# A nanobody against a Tenacibaculum DNA repair protein

Target, a DNA repair protein from Tenacibaculum or one domain of it: MENNILKHKGYFGSIDIDFNENILFGKIIDIDDLVNYEAKTPSELKKVFLEAVEDYLDTCKEIGKIL

Starting nanobody: QVQLQESGGGLVQAGGSLRLSCAKSGRTDIVYRMGWFRQAPGKEREFVAAIRWSKGTTNYADSVKGRFTILRDKGMNTAYLQMNSLEPEDTAVYYCAAQTFVSPDPTKMNFWGQGTQVTVSS

Predicted complex (target, then binder):
């Protein structure tokens, strides 16, 4: 399965499974920075992805990084 | 990748106050949350407080609510734990911790300091 992908405010996030830890995880793709997220359920994963995008945008605004 | 250095521990009388500091260095830009944990001899390490680095949203263990305050100074890359109304039961090694991934669990930390001793005498 290749293209289950999260989307928020023009950003995309990957969806992966860690079968050993029984968690879902991913990262915001196609950005220069590393922004990871994880959760135990798909609904939680959507939430932490949205939080990751919002936190990334807030941080960039604070440090003056041009998006 | 992230290094954490605690300071401010020491001996204090019951009812007193103490402020712990934790400076982060290295890849400080990836820190999503910082927190404090503590471990008394013979006991498991327990959560004390955490703060979202960007937003400043806080979480506290029930045992310290109203007495302890977690703060951060973004410019100094430093988190603080203000501990008031200290009790002998607060005696422990206090560890600073950092979370470098976004998670709904404020206690799931992946970087740790070496700890600083807090001793509360009666």
């Amino acid at each position: 399965m290749e293209n289950n992908i999260l989307k928020h405010k023009g950003y995309f996030g990957s969806i992966d499974i860690d079968f050993n830890e029984n968690i879902l995880f991913g990262k915001i793709i196609d950005i220069d920075d590393l922004v990871n997220y994880e959760a135990k359920t798909p609904s939680e994963l959507k939430k932490v992805f949205l939080e990751a995008v919002e936190d990334y945008l807030d941080t960039c605004k604070e440090i003056g990084k041009i998006l | 990748q992230v290094q954490l250095q605690e300071s401010g521990g020491g001996l204090v009388q019951a009812g007193g106050s103490l402020r712990l500091s934790c400076a982060k260095s290295g890849r400080t830009d990836i820190v999503y949350r910082m927190g404090w944990f503590r471990q008394a001899p013979g006991k498991e390490r327990e959560f004390v407080a955490a703060i979202r680095w960007s937003k400043g949203t806080t979480n506290y263990a029930d045992s310290v609510k109203g007495r302890f305050t977690i703060l951060r100074d973004k410019g100094m890359n430093t988190a603080y734990l203000q501990m008031n109304s200290l009790e002998p039961e607060d005696t422990a090694v206090y560890y600073c911790a950092a979370q470098t991934f976004v998670s709904p669990d404020p206690t799931k930390m992946n970087f740790w300091g070496q700890g600083t001793q807090v001793t509360v005498s009666s």

The site combines an exposed strand (target N36, Y37, E38) with an acidic helix face (target V48, E51, A52, D55, E62). The binder's CDR3 pairs with the strand, while CDR1, CDR2 and framework K74 meet the helix. Numbering is sequential along each chain, not by an antibody scheme. All structures and effects come from computation, and none from experiment.

## 1. R52K

In CDR2, binder R52 forms salt bridges with target E51 and D55. With lysine there, computed binding goes up. K52 bridges only to E51, and binder Y32 gains a hydrogen bond to that glutamate, perhaps because the slimmer side chain leaves it room. This mutant becomes the running best.

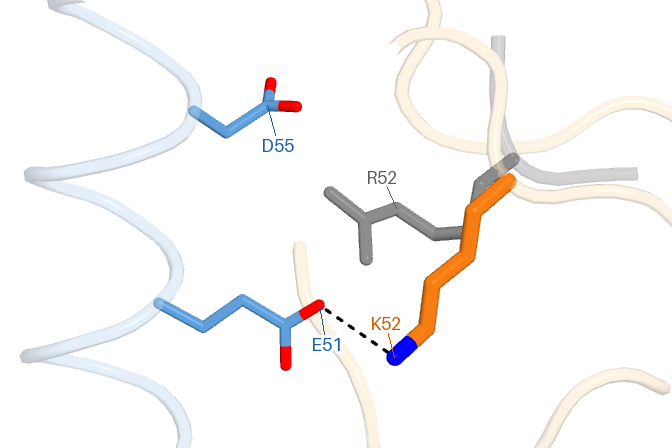
R52K beside target E51 and D55, with the old side chain gray, the new one orange and target residues blue. These views use one predicted model apiece and draw its polar contacts as dashes; the discussion ignores those that don't recur across predictions.

## 2. I30R/S54V/F101T

Binder I30 (CDR1) grazes target L34, S54 (CDR2) grazes the helix, and F101 (CDR3) rests on target N36 and E38. The result is a predicted gain, and all three substitutions are kept. R30 packs against L34 and forms a salt bridge with target D33, T101 hydrogen-bonds to N36, and V54 remains peripheral. Better polar pairing may explain the gain, though the contributions cannot be separated.

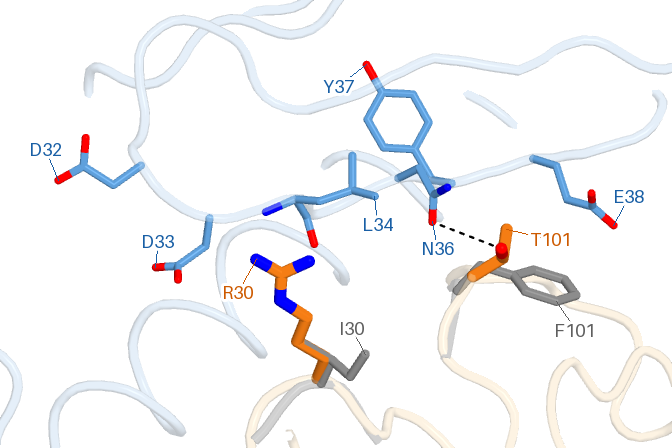
F101T and I30R near target D33, L34, N36, Y37 and E38.

## 3. D29H/P104S

Binder D29 (CDR1) touches target I63 but lies near the like-charged D33, while P104 (CDR3) covers target A39 and V48. The mutant scores above the running best and replaces it. H29 hydrogen-bonds to D33, S104 to target E44, and binder R30 to the L34 backbone. Relief of charge repulsion probably helps, though the serine may contribute too.

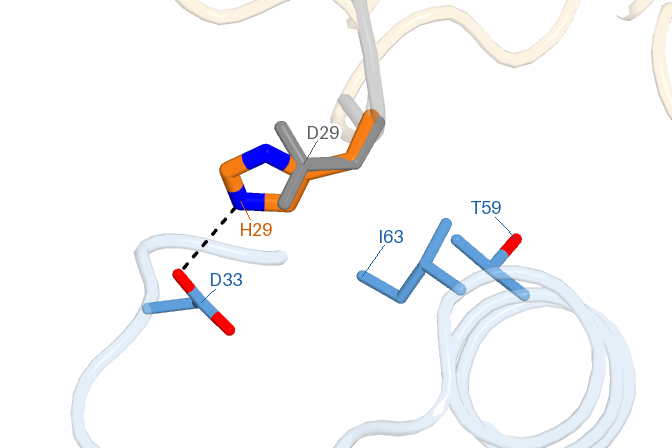
D29H with target D33, T59 and I63.

## 4. Y32P/K108H

Binder Y32 (CDR1) lies against target E51 and D55, hydrogen-bonding to E51, and K108 (CDR3) forms a salt bridge with target E38. Computed binding goes down sharply. Proline hardly reaches the helix, and histidine offers E38 only a hydrogen bond. Either the missing ring or the missing charge could be responsible.

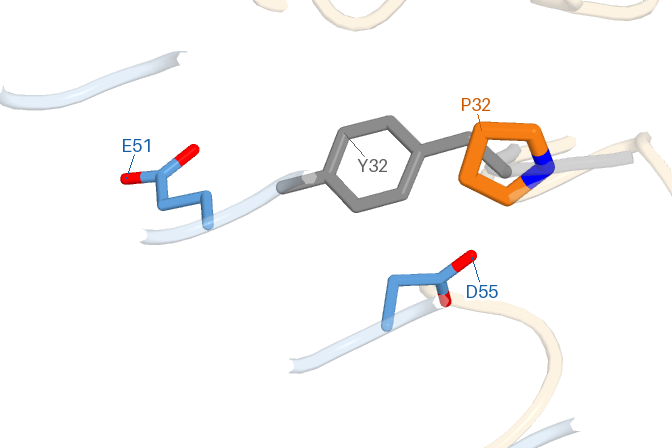
Y32P beside target E51 and D55.

## 5. Y32W/S103I/S104Y

Besides Y32 on the helix, this changes binder S103, which skims target E38 and V48, and S104, which bonds to target E44. The mutant scores below the running best. All three larger side chains pack against the target, but the hydrogen bonds to E51 and E44 disappear. Added bulk seems a poor exchange for them.

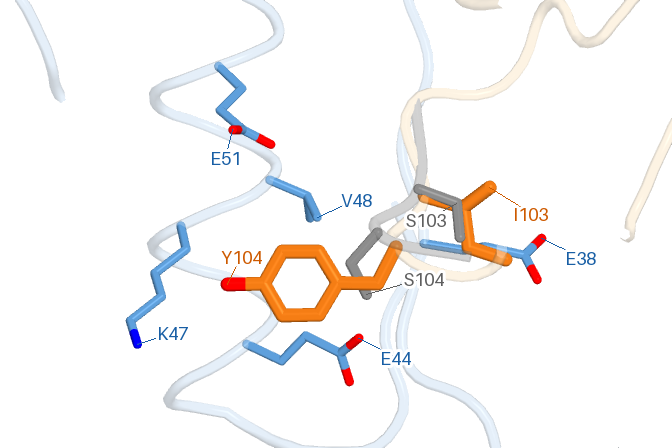
S104Y and S103I among target E38, E44, K47, V48 and E51.

## 6. H29R/R30H/V102A

Binder H29 contacts target D33 and I63, and R30 contacts L34. V102 pairs its backbone with the target strand and sets its side chain against Y37, E51 and A52. A large predicted loss follows. R29 finds no stable partner, H30 moves to target T59, and A102 keeps the backbone pairing but no longer reaches the helix. Both loops lose contacts, so the cause may be shared.

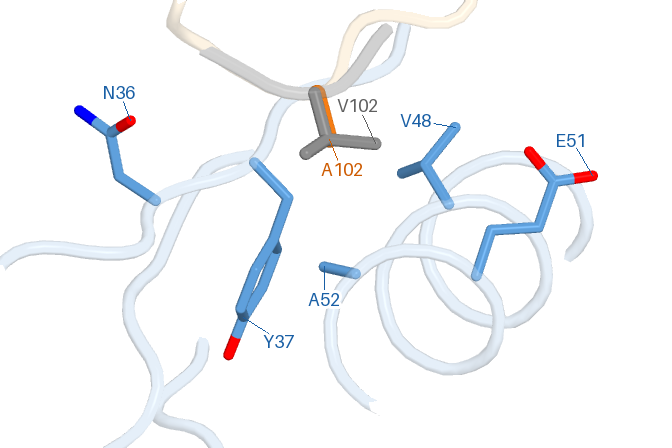
V102A with target N36, Y37, V48, E51 and A52.

## 7. R27F/S103N

Binder R27 (CDR1) forms a salt bridge with target D33, while S103 sits loosely by target E38. Computed binding goes down. N103 gains a hydrogen bond to E38, but F27 makes no lasting contact, and binder H29 lets go of D33 and I63. Loosening CDR1 plausibly outweighs the new bond.

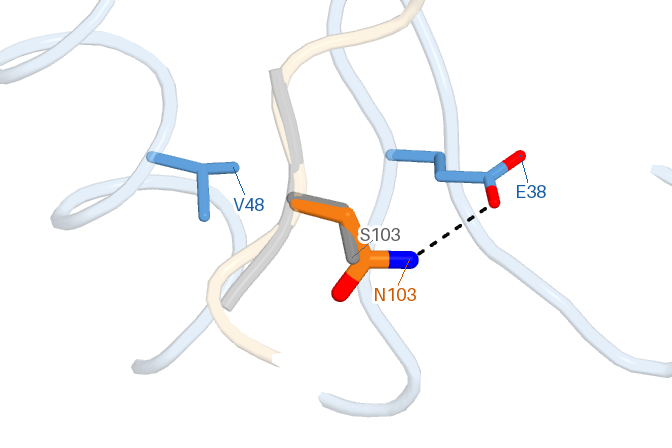
N103, from the S103N substitution, near target E38 and V48.

## 8. V102L

Binder V102 sits between target Y37 on the strand and A52 on the helix. Leucine scores far below the running best. It keeps the backbone pairing and also reaches target V48, yet binder H29 leaves I63 and R30 leaves L34. The longer side chain may shift the whole nanobody, and valine's branched shape generally suits strands better.

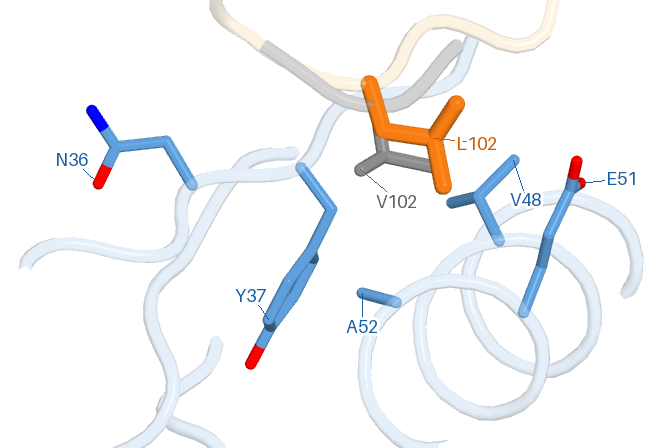
V102L with target N36, Y37, V48, E51 and A52.

## 9. Y32N

Binder Y32, which covers target E51 and D55, is now changed alone. The predicted loss is large. Asparagine only brushes D55 and makes no bond to E51, suggesting that polarity is of little use without sufficient reach.

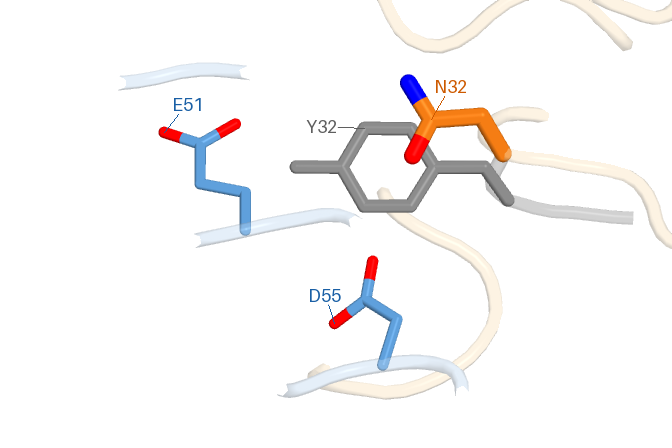
Y32N beside target E51 and D55.

## 10. R30K/S103T

Binder R30 packs on target L34 and bonds to its backbone, while S103 has little contact. Computed binding is essentially unchanged, and the running best stays. K30 retains the packing without the bond, and T103 remains marginal, so that bond appears dispensable.

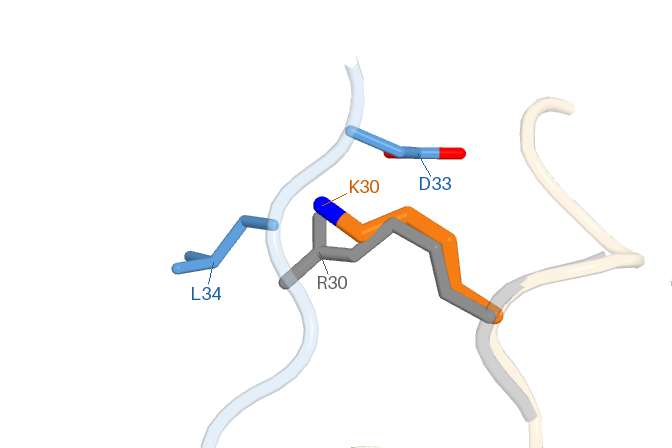
R30K near target D33 and L34.

## 11. Y32H

Histidine replaces the binder tyrosine that bonds to target E51 and rests on D55. The mutant scores about level with the running best and is not kept. H32 packs on E51 and hydrogen-bonds to both carboxylates. An aromatic ring with a well-placed donor seems to be the feature it shares with tyrosine.

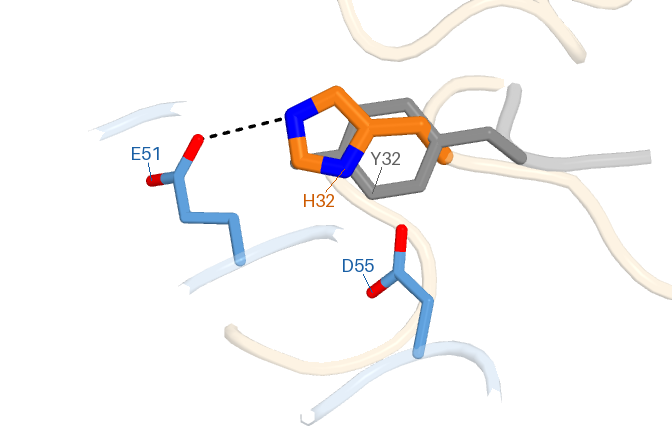
Y32H beside target E51 and D55.

## 12. Y32G/T101S/S103G

Binder Y32 contacts the helix, T101 bonds to target N36 and packs along the strand, and S103 is peripheral. Computed binding goes down steeply. The complex has no reliable modelled arrangement, so contacts cannot be read. Trimming side chains at both helix and strand may leave too little to position the binder.

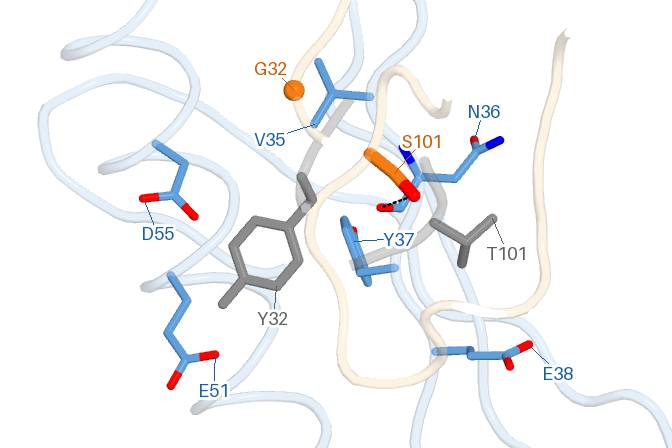
T101S and Y32G with target N36, Y37, E38, E51 and D55.

## 13. T100R

Binder T100 in CDR3 makes only glancing contact with target N36. Arginine brings a predicted loss. It finds no acidic partner, while binder H29 and R30 lose contacts with target D33, I63 and L34. The local contacts do not explain this effect.

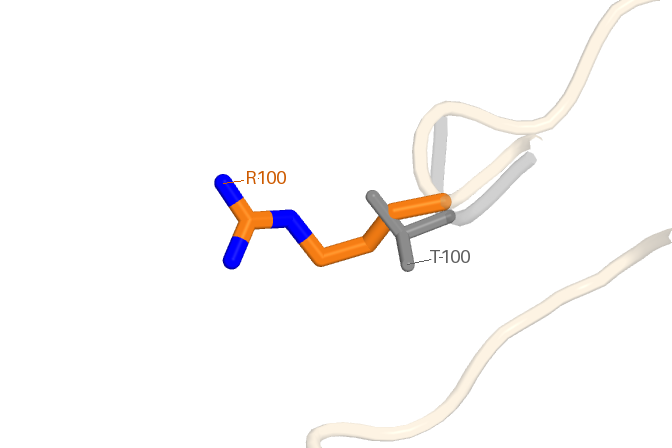
T100R, with no target residue close enough to be drawn.

## 14. R30K/Y32K

Lysines replace binder R30, at target L34, and Y32, at target E51 and D55. The mutant scores far below the running best. K30 hardly meets L34, and K32 forms a salt bridge with D55 but abandons E51. Since R30K was tolerated in mutant 10, Y32K is the likelier cause.

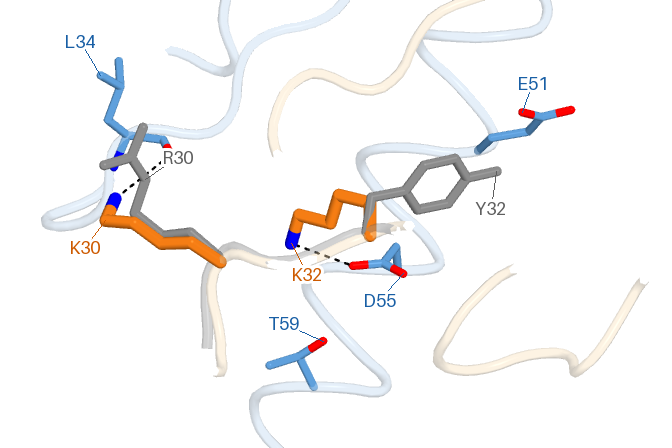
Y32K and R30K with target L34, E51, D55 and T59.

## 15. R30A

Alanine removes the binder side chain that holds target L34. Computed binding stays about the same, and R30 is retained. A30 has no persistent contact, and the hydrogen bonds from binder H29 and T101 also lapse. Arginine evidently adds little here, and those bonds may not be individually essential.

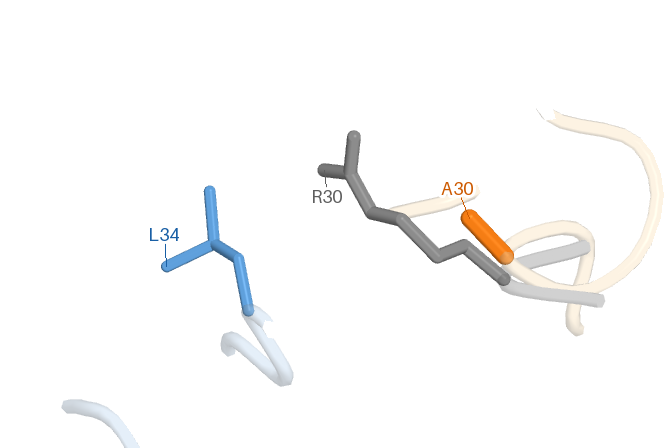
R30A near target L34.

## 16. R30I/T101F

Binder R30, at target L34, and T101, bonded to target N36, revert to their starting residues. The outcome is a predicted loss. I30 touches the target only lightly, F101 loses the N36 bond and the Y37 packing, and binder H29 disengages. Given the tolerance at position 30, phenylalanine is the stronger suspect, though it is not tested alone.

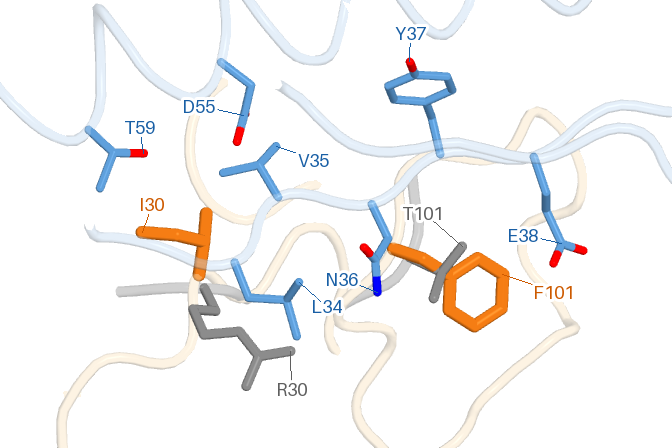
T101F and R30I with target L34, N36, Y37, E38 and T59.

## 17. R27F/Y32R

Binder R27 pairs with target D33, and Y32 with target E51. Computed binding goes down markedly. F27 again lacks a partner, while R32 bridges to target D55 and leaves E51. As with lysine, positive charge apparently cannot stand in for the ring, although R27F may share the cost.

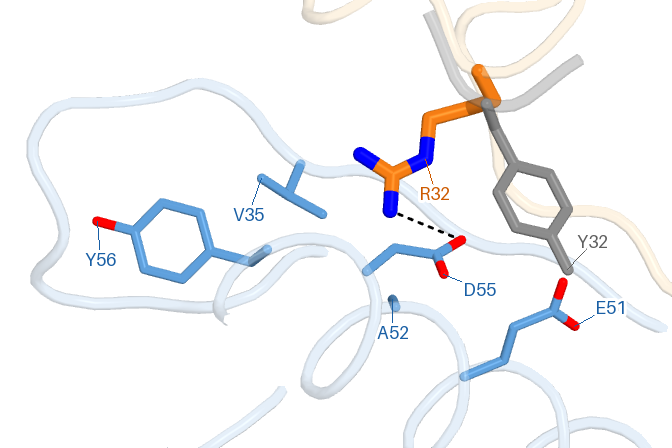
Y32R among target V35, E51, A52, D55 and Y56.

## 18. H29D/R30I/T101F

This repeats the reversions of mutant 16 and also replaces binder H29, which contacts target D33 and I63. It scores far below the running best. I30 and F101 again form no hydrogen bonds, and D29 puts negative charge beside D33. The deeper loss than in mutant 16 points to that repulsion.

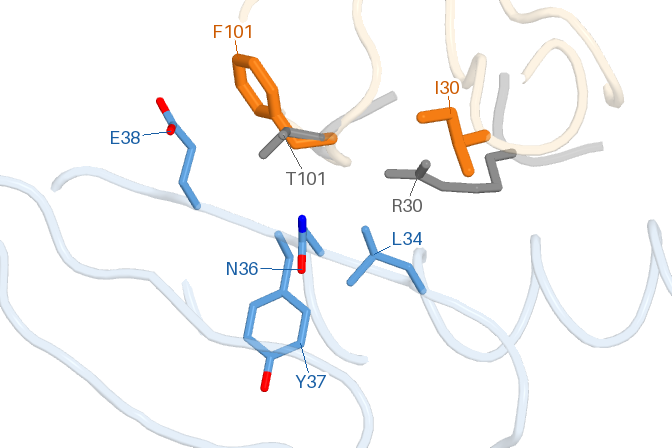
T101F and R30I with target L34, N36, Y37 and E38.

## What the target wants

The overall best is mutant 3, carrying D29H/I30R/R52K/S54V/F101T/P104S. It scores far above the starting nanobody, and its interface is modelled with confidence.

Final sequence: QVQLQESGGGLVQAGGSLRLSCAKSGRTHRVYRMGWFRQAPGKEREFVAAIKWVKGTTNYADSVKGRFTILRDKGMNTAYLQMNSLEPEDTAVYYCAAQTTVSSDPTKMNFWGQGTQVTVSS

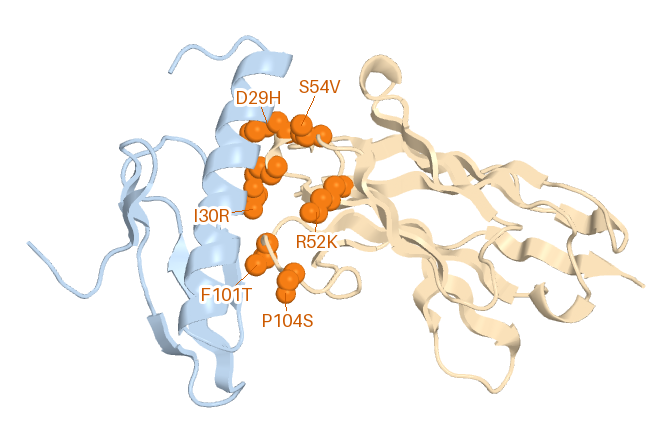
The final complex, with the target pale blue, the binder pale orange and side chains that differ from the start as orange spheres.

The predictions favor a CDR3 paired with the target's N36–E38 strand, with threonine at binder position 101 and valine at 102. On the helix, they favor tyrosine or histidine at binder position 32 and lysine at 52, both engaging target E51. Binder R27, H29, K74, S104 and K108 supply charges or hydrogen-bond donors to target D33, E62, E44 and E38, though their separate worth is less certain. Binder position 30 is comparatively tolerant.

The predictions argue against an acid at binder position 29, leucine at 102, arginine at 100, and small or long basic side chains at 32. Acidic as this surface is, extra positive charge does not replace a side chain that fits.